Side-chain replacements in a nanobody designed against a DUF493 domain-containing protein

The target was a DUF493 domain-containing protein from Cytophagales.

Target sequence: MSDNFEAFKKKLDDQHDWPTDYLFKFIVPKSRETEVCDFLPKQKIKIKESKKGNYVSVSAMIEMNSSEEVMGIYEKAHKIEGLIAL

Starting nanobody, numbered sequentially along the chain: QVQLVESGGGLVQAGGSLRLSCTASGYTGSFARMAWYRQAPGKERELVAAITKPGFTTYADSVKGRFTISRDNTKNTVSLQMDSLKPEDTAVYYCNAETEETILNGDDPFWGQGTQVTVSS

Computed backbone of the complex, before any changes:
Amino acid sequence: MSDNFEAFKKKLDDQHDWPTDYLFKFIVPKSRETEVCDFLPKQKIKIKESKKGNYVSVSAMIEMNSSEEVMGIYEKAHKIEGLIAL
Amino acid sequence: QVQLVESGGGLVQAGGSLRLSCTASGYTGSFARMAWYRQAPGKERELVAAITKPGFTTYADSVKGRFTISRDNTKNTVSLQMDSLKPEDTAVYYCNAETEETILNGDDPFWGQGTQVTVSS
Repeated sequence: MSDNFEAFKKKLDDQHDWPTDYLFKFIVPKSRETEVCDFLPKQKIKIKESKKGNYVSVSAMIEMNSSEEVMGIYEKAHKIEGLIAL
Repeated sequence: QVQLVESGGGLVQAGGSLRLSCTASGYTGSFARMAWYRQAPGKERELVAAITKPGFTTYADSVKGRFTISRDNTKNTVSLQMDSLKPEDTAVYYCNAETEETILNGDDPFWGQGTQVTVSS
């Protein structure tokens, strides 16, 4: 997560008019891709695998109602070991 | 071809400030991650600060509170505001950029040529 939670929240609020579609994109080890489905709806997930198959890029475009909602998704995502938020 | 061009380096007195800037050309997308690294003589290159497309930042402990990284996603530009500079910040500073594809596949990132920052006491 970023070093300043309040600054990140402010940046989200400055850059978006809620509600809006928000693009989440994560790179995770292939063995952990299903853990992303615990907080992103499966029907909106798009997967791209690495050339060697060790990692996947998981993306989803989701309507978010607030910066708090977005930050909640990132908090859940960052609990996954080896995940990178893009 | 992707090219990263740094600017803003120079000589400054301890306690002073500099702003580094890096602009990418030859890439029409938005980079997933942009960063500043530095290398002092006789030392290994080290991460100074990084910022992802959503805005997540990482800082080396030695620069926290003094340096601020920012980016303009529409122009593929990353900047490093360096305040309260110390002689130990003297180094060549390198711009670094990664696409989703380079991160996903473990390919080499893109590097700039570097800009010298010298902090005198």

All structures and outcomes were computed, not measured, with each change judged by the quality of its predicted interface.

The first trial combined G55V, F56L and I103F. Gly55 had grazed target Phe8, Phe56 had packed against target Met1, Ser2, Phe8, Tyr74, His78 and Ala85, and Ile103 against target Ile27. The variant scored far below the starting sequence, which remained the working design. No reliable pose emerged to explain why.

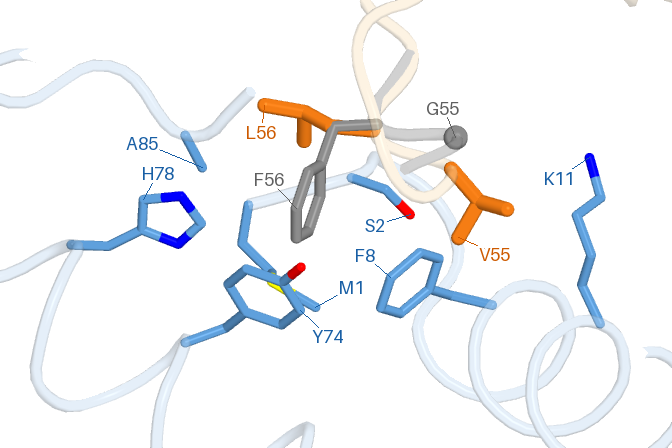
F56L and G55V laid onto the earlier pose, with old side chains gray, new ones orange and target residues, including Phe8, Tyr74 and His78, blue. In every panel, a dashed line is a polar contact in that particular model; some don't hold up in repeat predictions, and the text doesn't count them.

Trial 2 introduced A32Y, F56W and E100W. Besides Phe56, this altered Ala32, which touched target Leu86, and Glu100, which formed a salt bridge with target Lys25. Predicted affinity decreased sharply, and the model could not place the nanobody confidently. Added bulk or the removed charge may have been responsible.

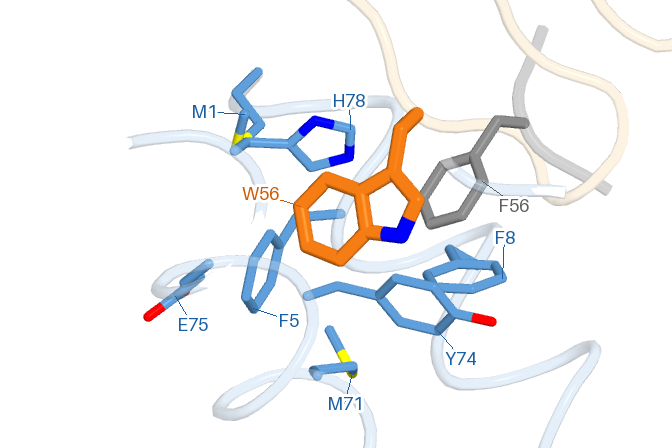
F56W with target Phe8, Tyr74 and His78.

In trial 3, P54S, T57V and L104R replaced a proline resting on target Tyr74 and Leu86, a threonine barely at the interface, and a leucine lying across target Ile27 and residues 48–50 and 55–57. The variant underperformed in silico. Ser54 traded packing for a hydrogen bond, and Val57 gained backbone bonds. Arg104 left Ile27 and approached target Lys48, whose salt bridge with binder Glu101 disappeared, suggesting charge repulsion.

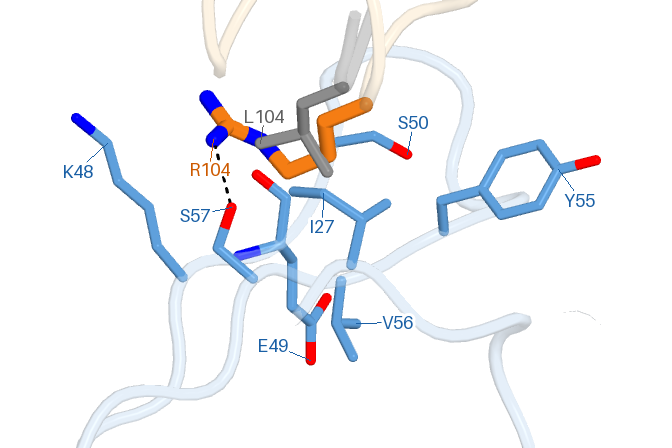
L104R with target Ile27, Lys48 and Ser57.

Trial 4 paired T57V with A32L and I103P, at positions touching target Leu86 and Ile27, respectively. The set was predicted to be very harmful. No dependable pose was obtained, although proline could plausibly have distorted CDR3.

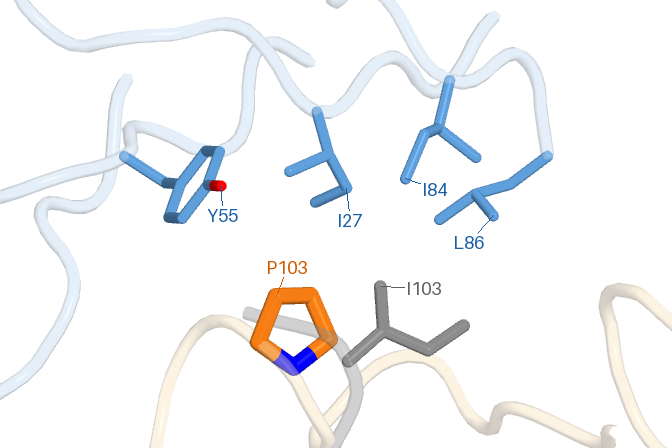
I103P with target Ile27 and Tyr55.

Trial 5 made T52D in CDR2 and G106E in CDR3. Thr52 had only brushed target Ala85, and Gly106 had no stable contact. Predicted affinity increased greatly, and the variant became the working design. In a shifted pose, Asp52 hydrogen-bonded to target His78 and the Ala85 backbone. Glu106 bonded to target Ser50, Asn54 and the backbone of residues 52–54. A carboxylate accepts hydrogen bonds readily and probably suited this lysine-rich loop, though the two replacements were not tested separately.

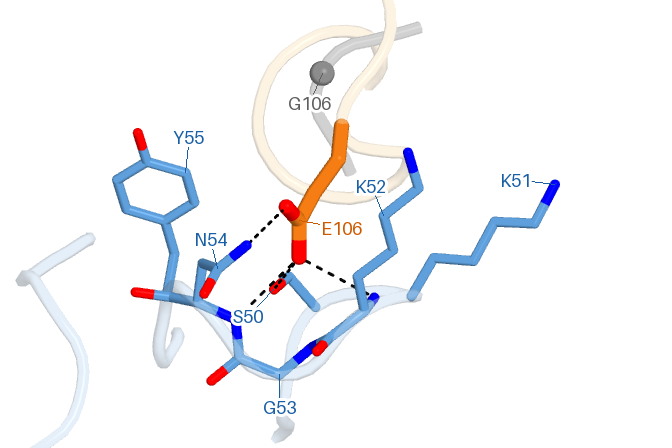
G106E with the target segment from Ser50 to Tyr55.

P54R and E106P followed in trial 6. Pro54 now sat against target Phe8, Tyr74 and Ala85, while Glu106 held the loop. This variant scored far below the working design. Arg54 added hydrogen bonds to target Tyr74 and the Leu86 backbone, but Pro106 merely touched target Lys52 and Gly53. Losing the glutamate's bonds was a likely cost.

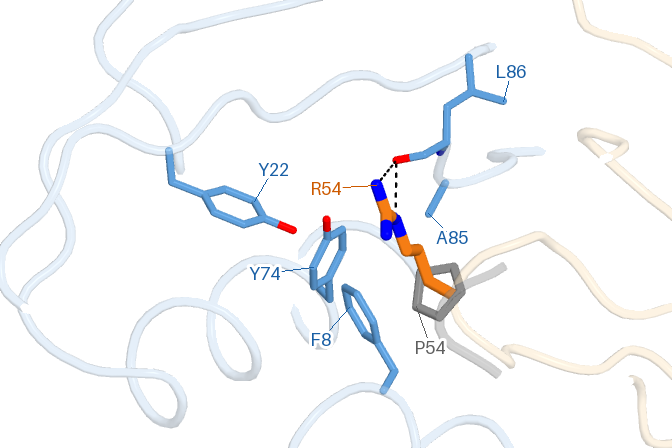
P54R with target Phe8, Tyr74 and Leu86.

Trial 7 comprised G55D, I103V and L104I. The Gly55 backbone had bonded to target Ser2, Ile103 had packed on target Ile27 and Tyr55, and Leu104 on target Ile27, Ser50 and Ser57. Predicted affinity decreased. Asp55 lost the Ser2 bond, and both CDR3 side chains packed only on Ile27, suggesting that length and branching mattered even among similar aliphatic residues.

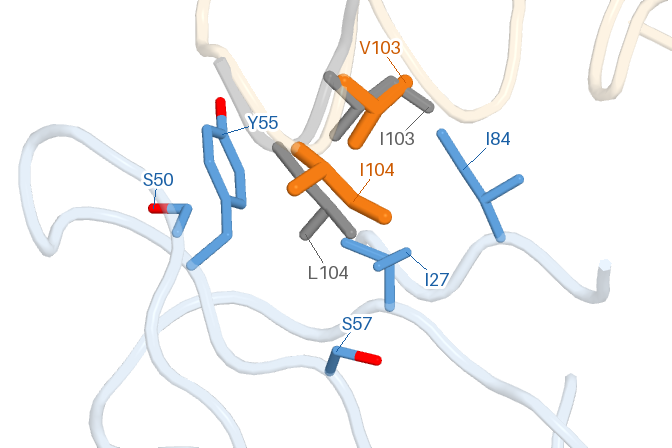
L104I and I103V with target Ile27, Tyr55 and Ser57.

In trial 8, I51L, P54F and E106W changed the residues contacting target Asn4, the Phe8–Tyr74 patch and the Ser50–Tyr55 segment, respectively. The variant underperformed badly in silico. Leu51 scarcely reached Asn4, while Phe54 extended to target Leu86. Trp106 packed against the loop without hydrogen bonding, so bulk apparently could not substitute for the carboxylate.

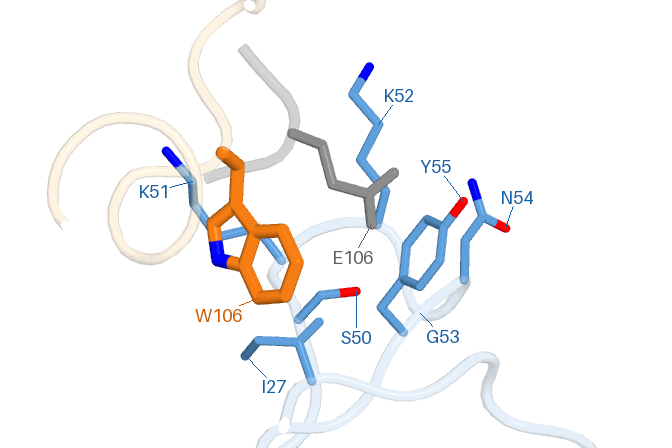
E106W with target Ser50, Lys51 and Tyr55.

Trial 9 tested K53E and P54V, where Lys53 had leaned on target Leu86 and Pro54 on target Phe8, Tyr74 and Ala85. The pair was predicted to be helpful and entered the working design. Val54 kept the proline's partners and added target Phe5, consistent with a compact nonpolar group fitting this aromatic patch. Glu53 still packed on Leu86, so its contacts revealed no benefit from the charge reversal.

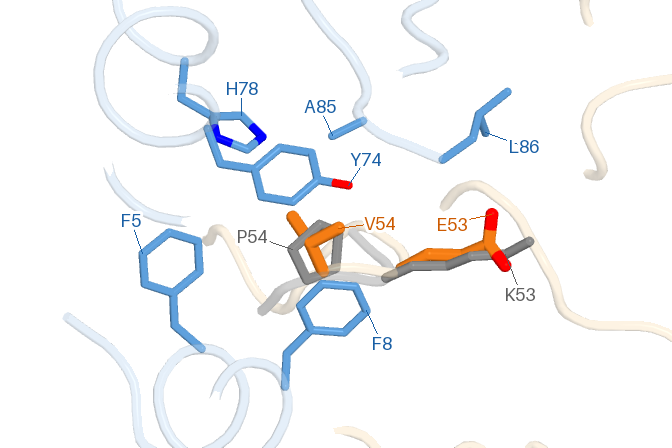
P54V and K53E with target Phe5, Phe8, Tyr74 and Leu86.

Trial 10 applied F56L, E98L and T102L. By then Phe56 packed only on target His78, and Glu98 and Thr102 had no steady partners. The variant outperformed the working design in silico and succeeded it. Leu56 reached target Met1 and Phe5 as well as His78, and the Thr57 backbone gained a bond to His78. Leu98 and Leu102 made no lasting contact, making Leu56 the likeliest contributor. F56L had also appeared in the first trial, so any benefit presumably depended on the surrounding sequence.

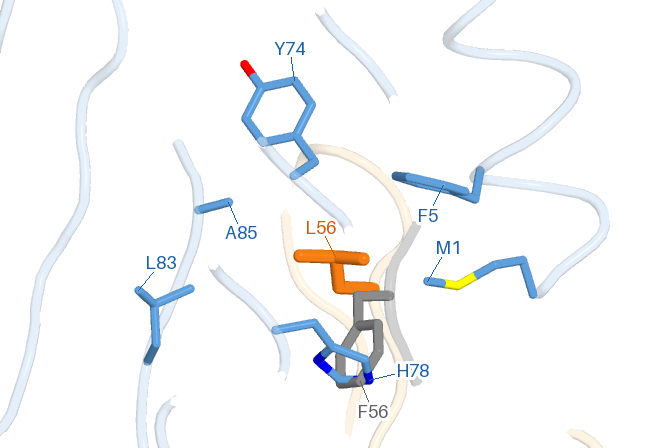
F56L with target Met1, Phe5 and His78.

D52T, V54R and T57P made up trial 11. Asp52 had bonded to the target Ala85 backbone, Val54 had occupied the aromatic patch, and Thr57 had bonded to target His78. Predicted affinity fell steeply. The pose shifted, both bonds vanished, and Arg54 left target Phe5 and Phe8 for Tyr22 and nearby polar groups. These new contacts apparently did not compensate.

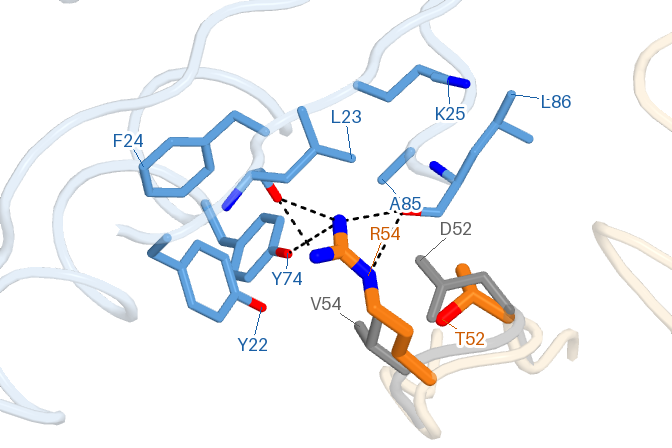
V54R and D52T, with the old binder laid onto the new pose, near target Tyr22, Tyr74 and Leu86.

Trial 12 brought together G55M, T57N and N105Q. Gly55 and Thr57 had made backbone bonds to target Ser2 and His78, while Asn105 had skimmed target Lys51. The combination scored far below the working design. Asn57 and Gln105 behaved like their predecessors, but Met55 lost its contact, and binder Ile51 and Arg71 released target Asn4. Position 55 may have needed glycine's small size or backbone freedom.

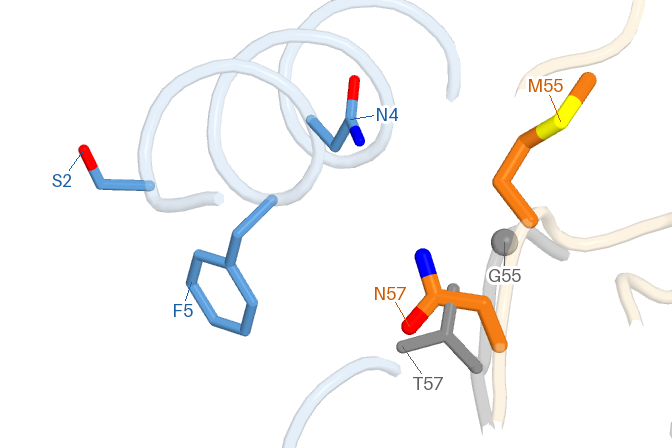
G55M and T57N with target Ser2, Asn4 and Phe5.

In trial 13, V54R, L56V and N105L altered both aliphatic residues facing target Phe5 and the asparagine near target Lys51. They were predicted to be strongly harmful. Arg54 again bonded to target Tyr74 while losing Phe5 and Phe8, and Val56 retained only target His78. Leu105 gained nothing. Reduced nonpolar packing probably contributed, along with the lost backbone bonds of Gly55 and Thr57.

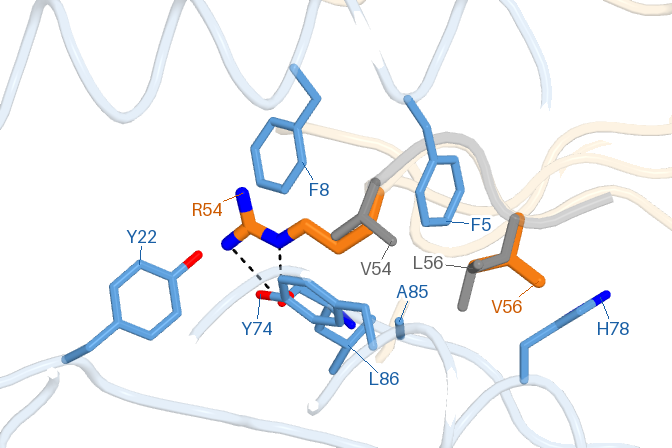
V54R and L56V with target Phe5, Tyr74 and His78.

Trial 14 used V54W and G55W, replacing the valine in the aromatic patch and the glycine bonded to target Ser2. Predicted affinity decreased markedly. Both tryptophans touched target Phe8, and Trp54 reached target Leu12, but contacts with target Ser2, Asn4 and Phe5 were lost. The large rings may have held CDR2 away from the target's N-terminus.

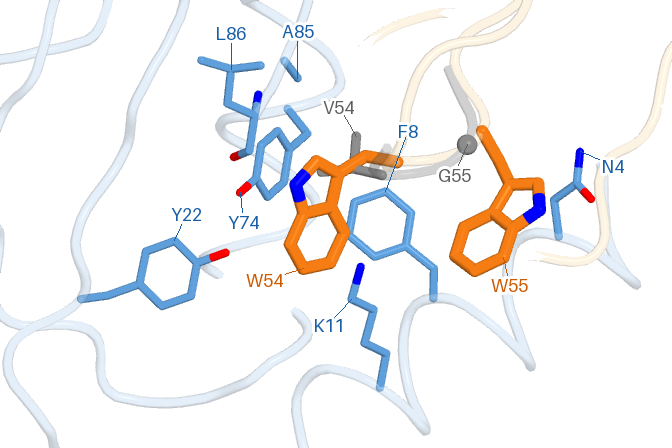
V54W and G55W with target Asn4, Phe8 and Tyr74.

Trial 15 joined L56V to L104F. Leu56 had contacted target Met1, Phe5 and His78, and Leu104 target Ile27, Ser57 and the Lys51 backbone. The variant greatly underperformed in silico. Phe104 preserved those contacts and added target Ser50, whereas the shorter Val56 lost Met1, and Thr57 lost its His78 bond. These modest changes did not fully explain so large a decline.

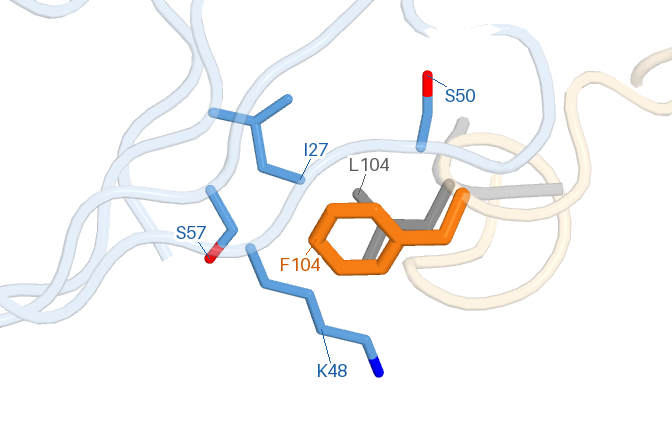
L104F with target Ile27, Ser50 and Ser57.

Trial 16 tested E53D and L56D, at the residues packed on target Leu86 and on target Met1, Phe5 and His78. The pair scored far below the working design. Asp53 gained a backbone bond to target Ala85, but Asp56 lost Met1, and binder Val54 lost Phe5. A charge beside these nonpolar side chains was probably unfavorable.

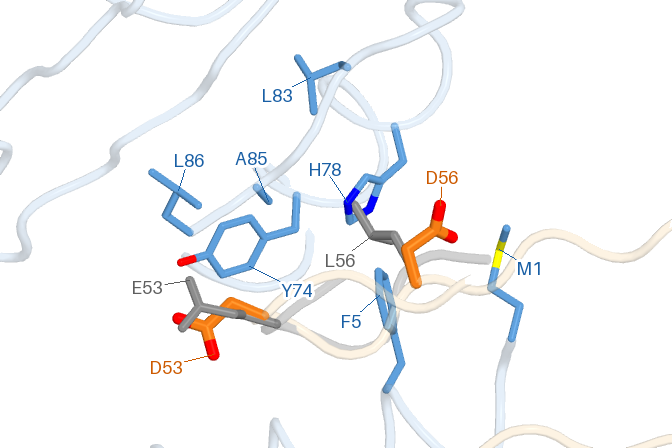
L56D and E53D with target Phe5, His78 and Leu86.

The best design was that of trial 10, carrying T52D, K53E, P54V, F56L, E98L, T102L and G106E. It scored far above the start, with a confidently predicted interface.

Final sequence: QVQLVESGGGLVQAGGSLRLSCTASGYTGSFARMAWYRQAPGKERELVAAIDEVGLTTYADSVKGRFTISRDNTKNTVSLQMDSLKPEDTAVYYCNALTEELILNEDDPFWGQGTQVTVSS

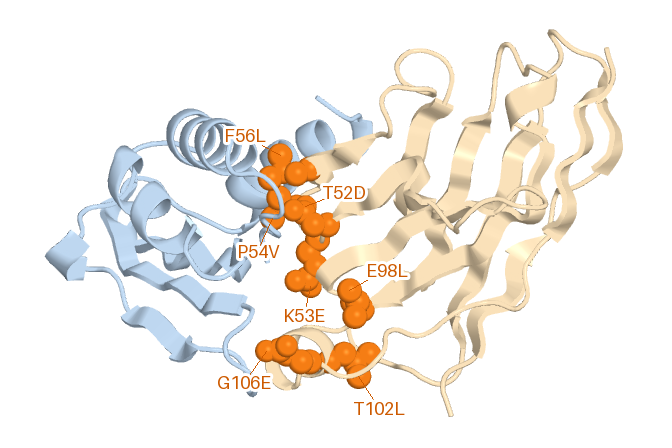
The final complex, with the target pale blue, the binder pale orange and side chains that differ from the start as orange spheres.

Because replacements always came in groups, preferences at single positions remained inferences. In CDR2, the predictions favored Asp52 beside target Ala85, moderate-sized aliphatic residues at 54 and 56 against target Phe5, Phe8, Tyr74 and His78, and Gly55 bonded to target Ser2. In CDR3, they favored Glu100 paired with target Lys25, Ile103 and Leu104 on target Ile27, and Glu106 hydrogen-bonded to the target's Ser50–Asn54 loop. They disfavored designs with arginine or large rings at 54, any tested side chain at 55, valine, aspartate or tryptophan at 56, replacements at 103 or 104, or loss of the carboxylate at 106.